# Side-chain choices for a nanobody against a helix-turn-helix protein

A tryptophan in a short helix near the N-terminus is the most distinctive residue of the site considered here. It belongs to a helix-turn-helix domain-containing protein from Mycobacteriaceae, and the binder is a nanobody. All structures and binding effects described below are computed, and none is measured.

Target sequence: MVTYERVWDALTTTPAEADELHARSQLLHALTSLVHTRGWSVEEAARHLHLTAVRTELLIAGDINAFSLDELRALDDLTRTPGG

Starting nanobody: QVQLVESGGGLVQAGGSLRLSCAASGSVSSSDPMGWYRQAPGKQRELVAAIISPRNILYADSVKGRFTISRDNAKNTVYLQMNSLKPGDTAVYYCNLLQLVGGRWQAYWGQGTQVTVSS

Structure prediction before any mutation:
Amino acid sequence: MVTYERVWDALTTTPAEADELHARSQLLHALTSLVHTRGWSVEEAARHLHLTAVRTELLIAGDINAFSLDELRALDDLTRTPGG
Amino acid sequence: QVQLVESGGGLVQAGGSLRLSCAASGSVSSSDPMGWYRQAPGKQRELVAAIISPRNILYADSVKGRFTISRDNAKNTVYLQMNSLKPGDTAVYYCNLLQLVGGRWQAYWGQGTQVTVSS
């Protein structure tokens, strides 16, 4: 029986695909956790993250298909910049 | 002990539709990810669609907008509605179920069902 460490390894054909989905899921989880910890409404999160309300709802819902890796990295940078 | 039984494959003209079904039995949970893969002769098996959770559904780019995966949790059955079929969709389609056991994911596979799309 072949087993996998990450669900993404079982779902994808190449290690590169699995690595990208893993990175996206980790960043998405960090961002959704931040929104929850800060107690932000959809409108507050949208303002802080520079997103539309629709895109913010997709982020909060954890929709991995709605954001590219580059977009998630940019959002993560926004949350880690001092003085914000 | 997981068994997967696929059905619904066949011969269809280009532009047509088919619906595949895969019933999972044994020690299964409605939270176990399920999906469809396909393999054409001489090619690697590729992901077609998977339900990881109700809000995390993946599709291969080549089938987005044409194929829809859905699941009946009460029956532990996953469906693949295939519309606007093309000759390039011809392949053996395999059902898959993943279980997290002891911190690692185990994959179970069906025997496959042939889909043939004629021009």
């Amino acid at each position: 029986m072949v087993t996998y460490e990450r669900v993404w390894d079982a779902l994808t054909t190449t290690p590169a695909e699995a690595d990208e989905l893993h990175a996206r899921s980790q960043l998405l989880h960090a961002l959704t956790s931040l929104v929850h910890t800060r107690g932000w409404s959809v409108e507050e999160a949208a303002r802080h993250l520079h997103l539309t309300a629709v895109r913010t709802e997709l982020l909060i819902a954890g929709d991995i298909n709605a954001f590219s890796l580059d977009e998630l990295r940019a959002l993560d940078d926004l949350t880690r910049t001092p003085g914000g | 002990q997981v068994q997967l039984v696929e059905s619904g494959g066949g011969l269809v003209q280009a532009g047509g539709s088919l619906r595949l079904s895969c019933a999972a039995s044994g020690s299964v949970s409605s939270s176990d990810p399920m999906g469809w893969y396909r393999q054409a002769p001489g090619k690697q098996r590729e992901l077609v669609a998977a339900i990881i959770s109700p809000r995390n559904i993946l599709y291969a780019d080549s089938v987005k907008g044409r194929f829809t995966i859905s699941r009946d949790n009460a029956k532990n059955t996953v469906y693949l509605q295939m519309n606007s079929l093309k000759p390039g969709d011809t392949a053996v389609y395999y059902c898959n179920l993943l279980q997290l056991v002891g911190g690692r994911w185990q994959a179970y596979w069906g025997q496959g069902t042939q889909v043939t799309v004629s021009s």

Residues are numbered sequentially along each chain, without an antibody numbering scheme. Each design makes one or more swaps in the current lead, the best nanobody so far.

## The base of CDR3

The first design combines L98W and Q106K. Benchmarked against the starting nanobody, it ranks lower for predicted binding. The swaps add a large ring and a positive charge to CDR3, but neither nanobody can be placed reliably on the target, so contacts offer no explanation.

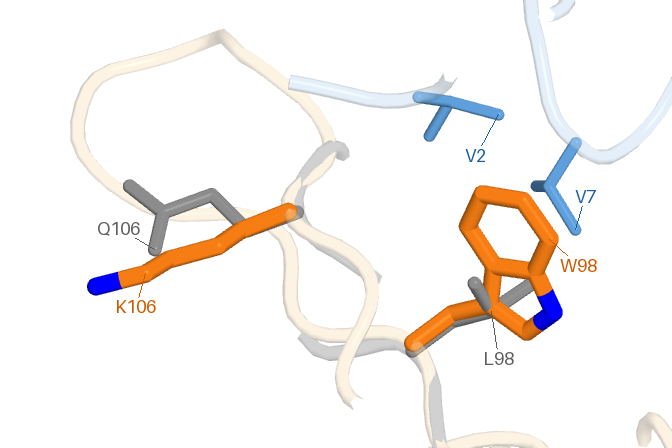
L98W and Q106K near target Val2 and Val7, with the old binder overlaid on the new pose; old side chains are gray, new ones orange and target residues blue. Dashes in these pictures mark polar contacts in a single prediction; a bond that most other predictions lack is treated as absent in the text.

Taken alone, L98F is expected to weaken binding. Phenylalanine keeps the position hydrophobic while exchanging a branched chain for a flat ring, and the binding mode remains uncertain.

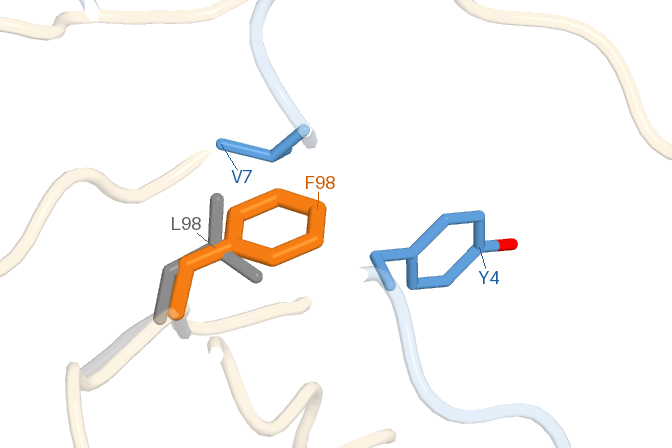
L98F near target Tyr4 and Val7, with the old binder overlaid on the new pose.

According to the prediction, L98H also binds worse than the starting nanobody. Position 98 may accommodate rings poorly, although there is no dependable model of the complex to show why.

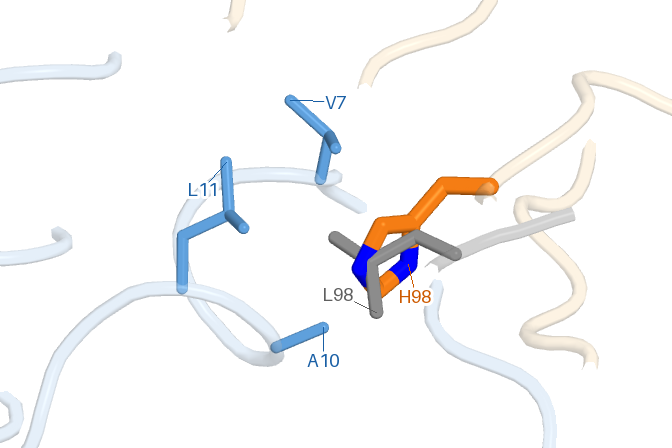
L98H beside target Val7, Ala10 and Leu11.

## CDR2 and the surface opposite it

R55D ranks about equally with the starting nanobody for predicted binding. Reversing this charge leaves the binder's placement unresolved, and the starting sequence remains the current lead.

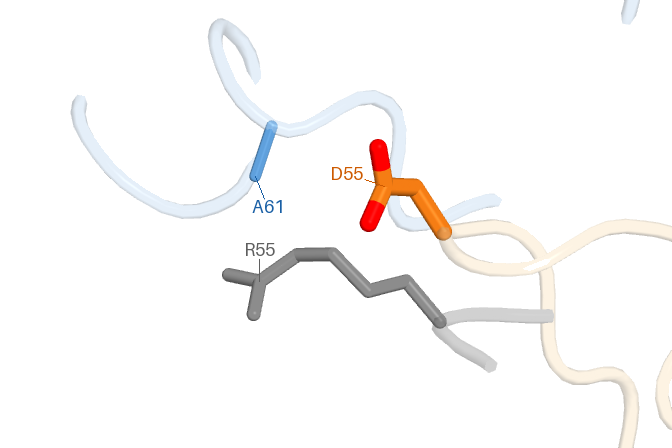
R55D near target Ala61.

Taken together, N56L and L58M are expected to tighten binding, and both are carried forward. The model now settles on a definite orientation: binder Leu56 rests against target Trp8 and Ile64, and binder Met58 against target Leu21 and Ile64. Leucine plausibly suits this hydrophobic patch better than polar asparagine, but the two swaps' contributions cannot be separated.

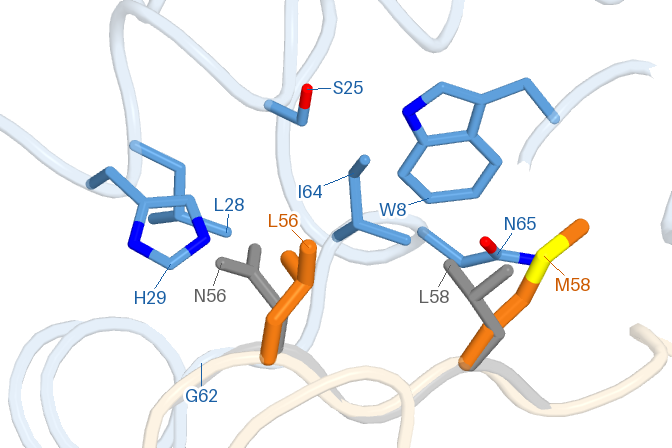
N56L and L58M among target Trp8, Leu28, Ile64 and Asn65, with the old binder overlaid on the new pose.

With I57L, the nanobody is predicted to bind much like the current lead, which is retained. Either residue forms backbone-to-backbone hydrogen bonds with target Gly62 and Ile64, an interaction probably indifferent to where the side chain branches.

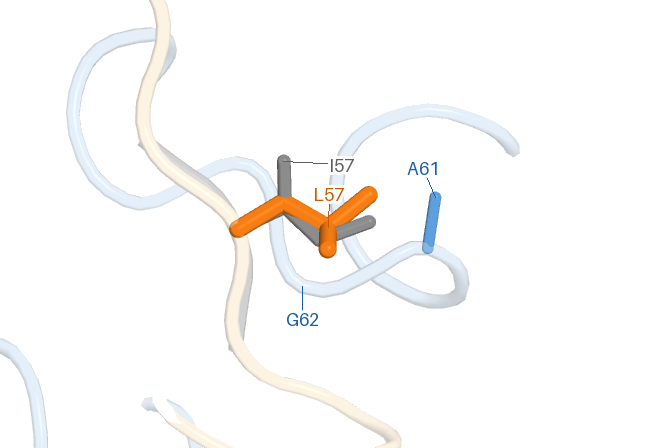
I57L beside target Ala61 and Gly62.

Benchmarked against the current lead, Y59R ranks far higher for predicted binding and takes its place. Arginine preserves the tyrosine's backbone hydrogen bond to target Asn65 and adds a salt bridge with target Asp63, while the binder's framework Lys64 loses its own bridge to that aspartate. The large gain suggests that Arg59 is better placed to pair with this negative charge.

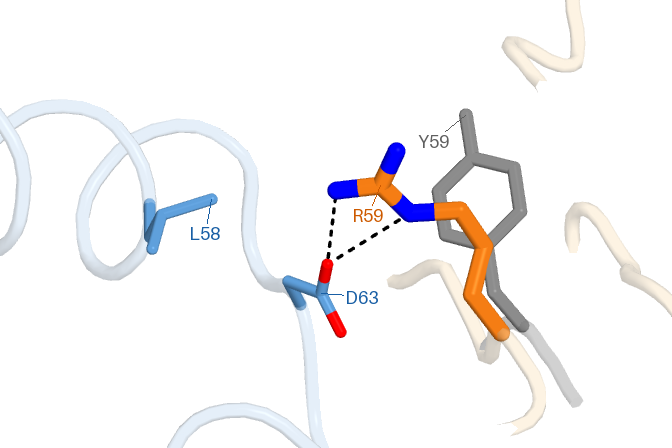
Y59R beside target Leu58 and Asp63.

As a pair, I52L and I57L are expected to leave binding about as tight as before, and the lead is unchanged. Binder Leu52 covers target Trp8 and Leu11, as isoleucine does, and also reaches Val7. Position 57 keeps its partners, and binder Met58 gains target Trp8 and Leu11. Extra hydrophobic contacts therefore need not improve a design.

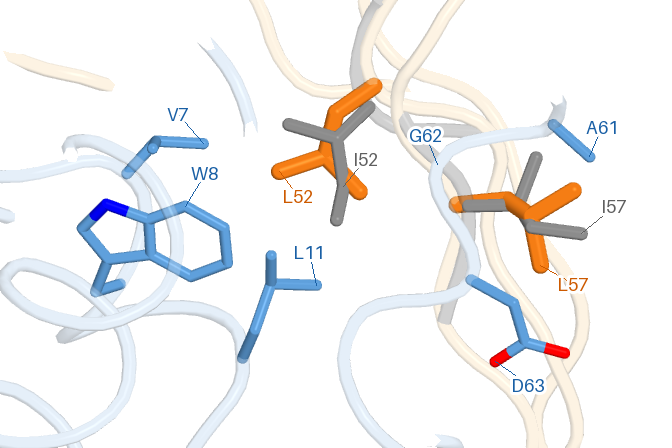
I52L and I57L with target Val7, Trp8, Leu11 and Ala61 to Asp63.

## The CDR loops and the target's N-terminal segment

The next design combines R55T, I57Y and R104P, and is predicted to bind far worse than the current lead. Position 55 only grazes the target before and after. Binder Tyr57 keeps the backbone bonds and adds a hydrogen bond to target Asp63, while binder Ala107 gains a backbone bond with target Val2. Binder Pro104 still touches target Thr3, but lacks the arginine's hydrogen bonds to it and its packing against Tyr4. That loss is a plausible cause, though no swap is isolated.

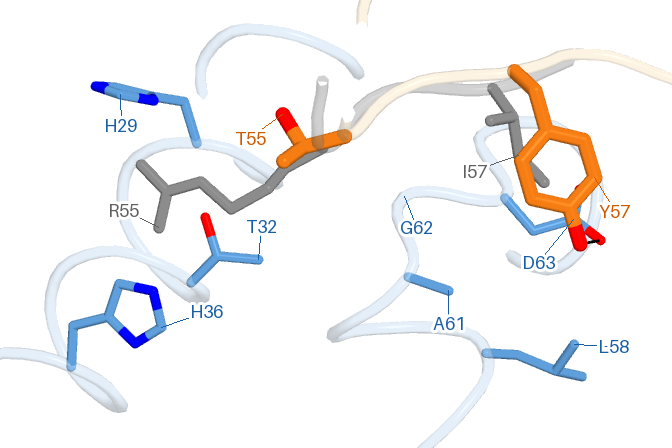
R55T and I57Y with target Thr32, His36, Ala61, Gly62 and Asp63.

L98N with R104G ranks far below the current lead for predicted binding, and the complex no longer has a well-defined arrangement. In the lead, binder Leu98 lies against target Ala10 and Leu11, and binder Arg104 holds target Thr3 and Tyr4. A polar amide and a residue without a side chain could each undo one of these attachments.

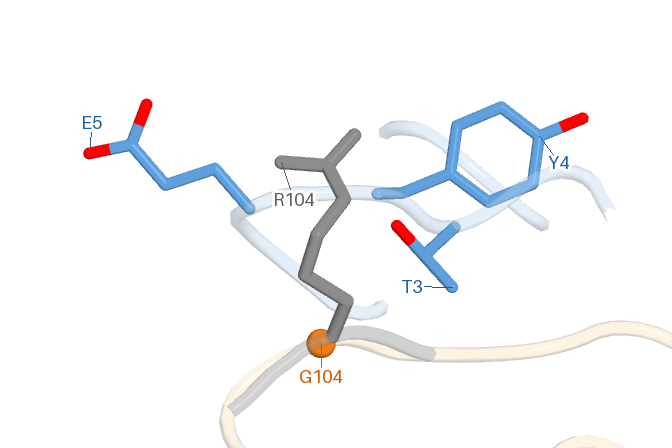
R104G beside target Thr3, Tyr4 and Glu5.

Taken alone, W105Y is expected to bind about as tightly as the current lead, and is not adopted. The smaller ring gives up packing against target Tyr4 but retains the backbone bond to it and the contacts with Arg6 and Val7, which may be sufficient. Elsewhere, binder Pro33 gains packing against target Val7, and binder Leu98 loses target Leu11.

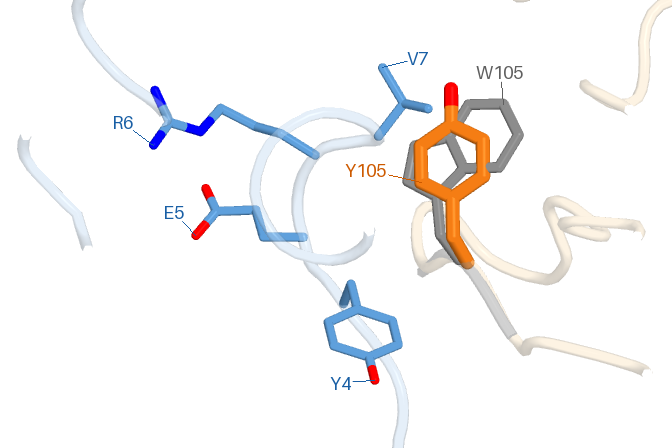
W105Y beside target Tyr4, Glu5, Arg6 and Val7.

According to the prediction, I52L with R104Y binds far worse than the current lead. Position 52 still meets target Trp8 and Leu11, whereas binder Tyr104 leans on target Glu5 and loses the arginine's hold on Thr3 and Tyr4. This again points toward a role for Arg104, although it has only been replaced alongside other swaps.

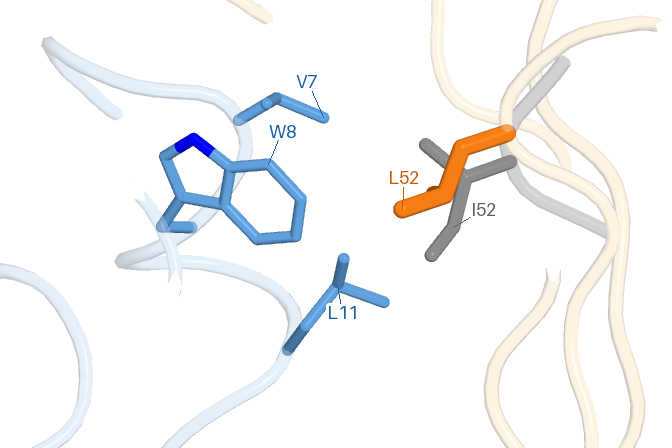
I52L beside target Val7, Trp8 and Leu11.

The combination of P33V, I52L and I57L ranks higher for predicted binding and becomes the current lead. Binder Leu52 adds contact with target Val7, Leu57 with target Ala61, and Met58 with target Leu11. Because the two leucine swaps made no clear difference to the same parent, P33V appears responsible in this background. The contacts do not explain why, since valine, like proline, only brushes target Val7 from CDR1.

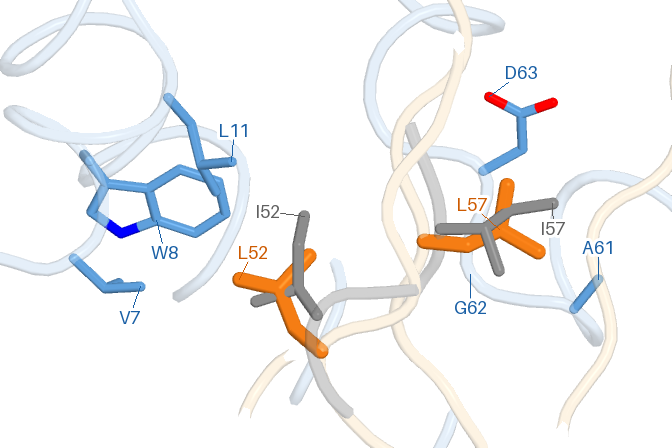
I52L and I57L near target Val7, Trp8, Leu11, Ala61 and Asp63.

Together, L52P and L98I are expected to bind far less tightly than the current lead. Binder Ile98 keeps target Ala10 and Leu11, but Pro52 loses target Val7. Binder Tyr37 also loses its hydrogen bond to the backbone of target Ala10, Leu56 shifts from target Ile64 to Gly62, and binder Val33 gains target Leu11. Proline may distort CDR2, or isoleucine's branching may disturb its neighbors.

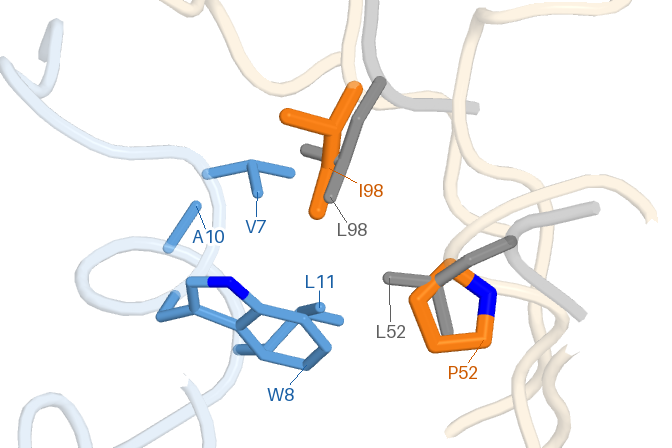
L52P and L98I with target Val7, Trp8, Ala10 and Leu11.

## The CDR2 strand and the tip of CDR3

A design carrying L57F, M58Y and G103H is predicted to bind much as the current lead does, and is set aside. Binder Phe57 keeps the backbone bonds, Tyr58 trades target Leu11 and Ile64 for Trp8 and Asn65 while keeping Leu21, and binder His103 stays peripheral. New contacts from binder Val33 and Tyr37 may offset packing lost by Leu52 and Leu56.

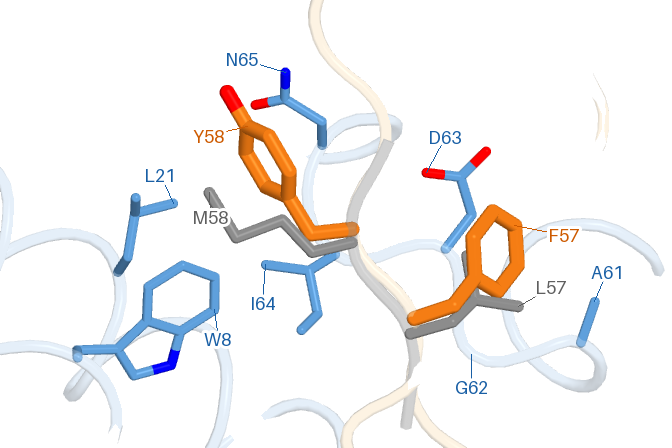
L57F and M58Y with target Trp8, Leu21 and Ala61 to Asn65.

Benchmarked by itself, L57F ranks about equally for predicted binding, so the lead stands. The ring adds packing against target Gly62; binder Val33 gains target Val7, and binder Met58 loses target Ile64. The backbone bonds persist, consistent with position 57 acting mainly through its main chain.

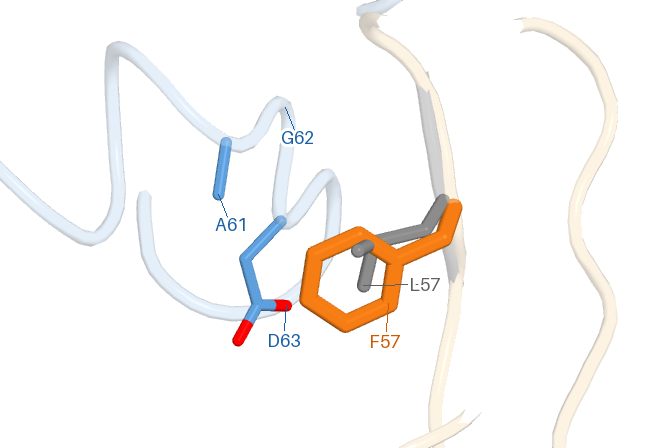
L57F beside target Ala61, Gly62 and Asp63.

Taken alone, L56V is expected to weaken binding greatly. Leucine fits against target Trp8 and Ile64, whereas valine, one carbon shorter, merely skims Trp8, Ala61 and Gly62. A new hydrogen bond from binder Arg55 to target Ser33 and packing of binder Val33 against target Val7 do not compensate. The position seems to need reach as well as hydrophobicity.

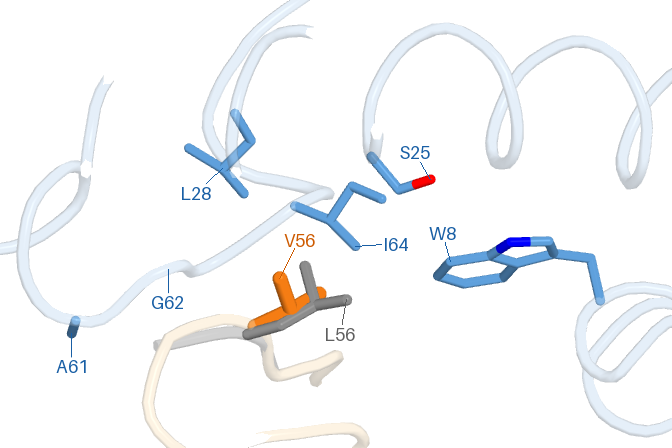
L56V among target Trp8, Leu28, Ala61, Gly62 and Ile64.

According to the prediction, G103E binds about the same as the current lead, and it is not kept. Glycine scarcely meets target Glu5, and glutamate makes only glancing contact with Tyr4 and Glu5, so the added charge probably faces solvent.

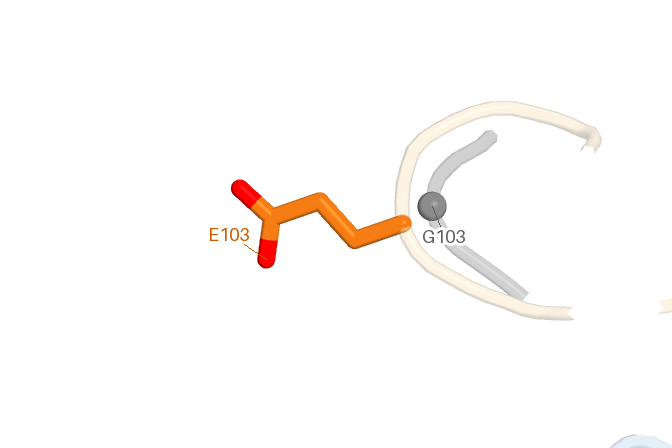
G103E, with no target residue close enough to be drawn.

## What the target wants from a binder

The best design carries P33V, I52L, N56L, I57L, L58M and Y59R. It ranks far above the starting nanobody for predicted binding, and its interface is modelled with confidence.

Final nanobody: QVQLVESGGGLVQAGGSLRLSCAASGSVSSSDVMGWYRQAPGKQRELVAAILSPRLLMRADSVKGRFTISRDNAKNTVYLQMNSLKPGDTAVYYCNLLQLVGGRWQAYWGQGTQVTVSS

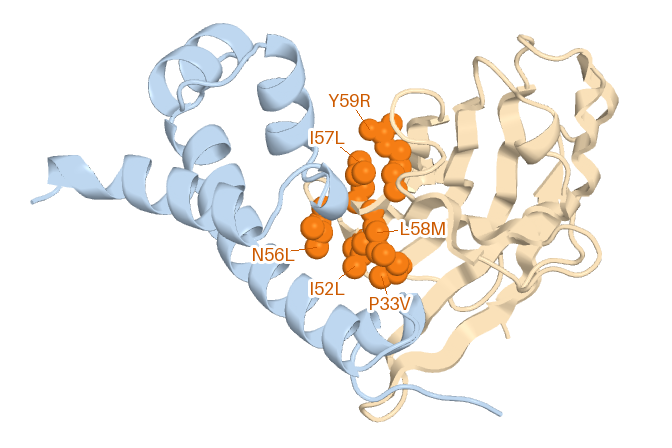
The final complex, with the target pale blue, the binder pale orange and side chains that differ from the start as orange spheres.

The predictions favor hydrophobic cover for target Trp8, Leu11, Leu21 and Ile64, supplied by binder Leu52, Leu56, Met58 and Leu98. The length of Leu56 appears especially important, and valine is preferred at binder position 33 when Leu52 and Leu57 are present. Polar contacts flank this core: binder Arg59 pairs with target Asp63, Arg104 bonds to target Thr3, and the main chain at binder positions 57 and 105 pairs with the target's backbone.

Binder position 57 tolerates isoleucine, leucine or phenylalanine, position 105 accepts tryptophan or tyrosine, and position 103 seems to matter little. The predictions disfavor shortening Leu56 and, at least in the starting nanobody, putting a ring at 98. On the less direct evidence of combined swaps, they also argue against proline at 52, asparagine or isoleucine at 98, and replacing Arg104.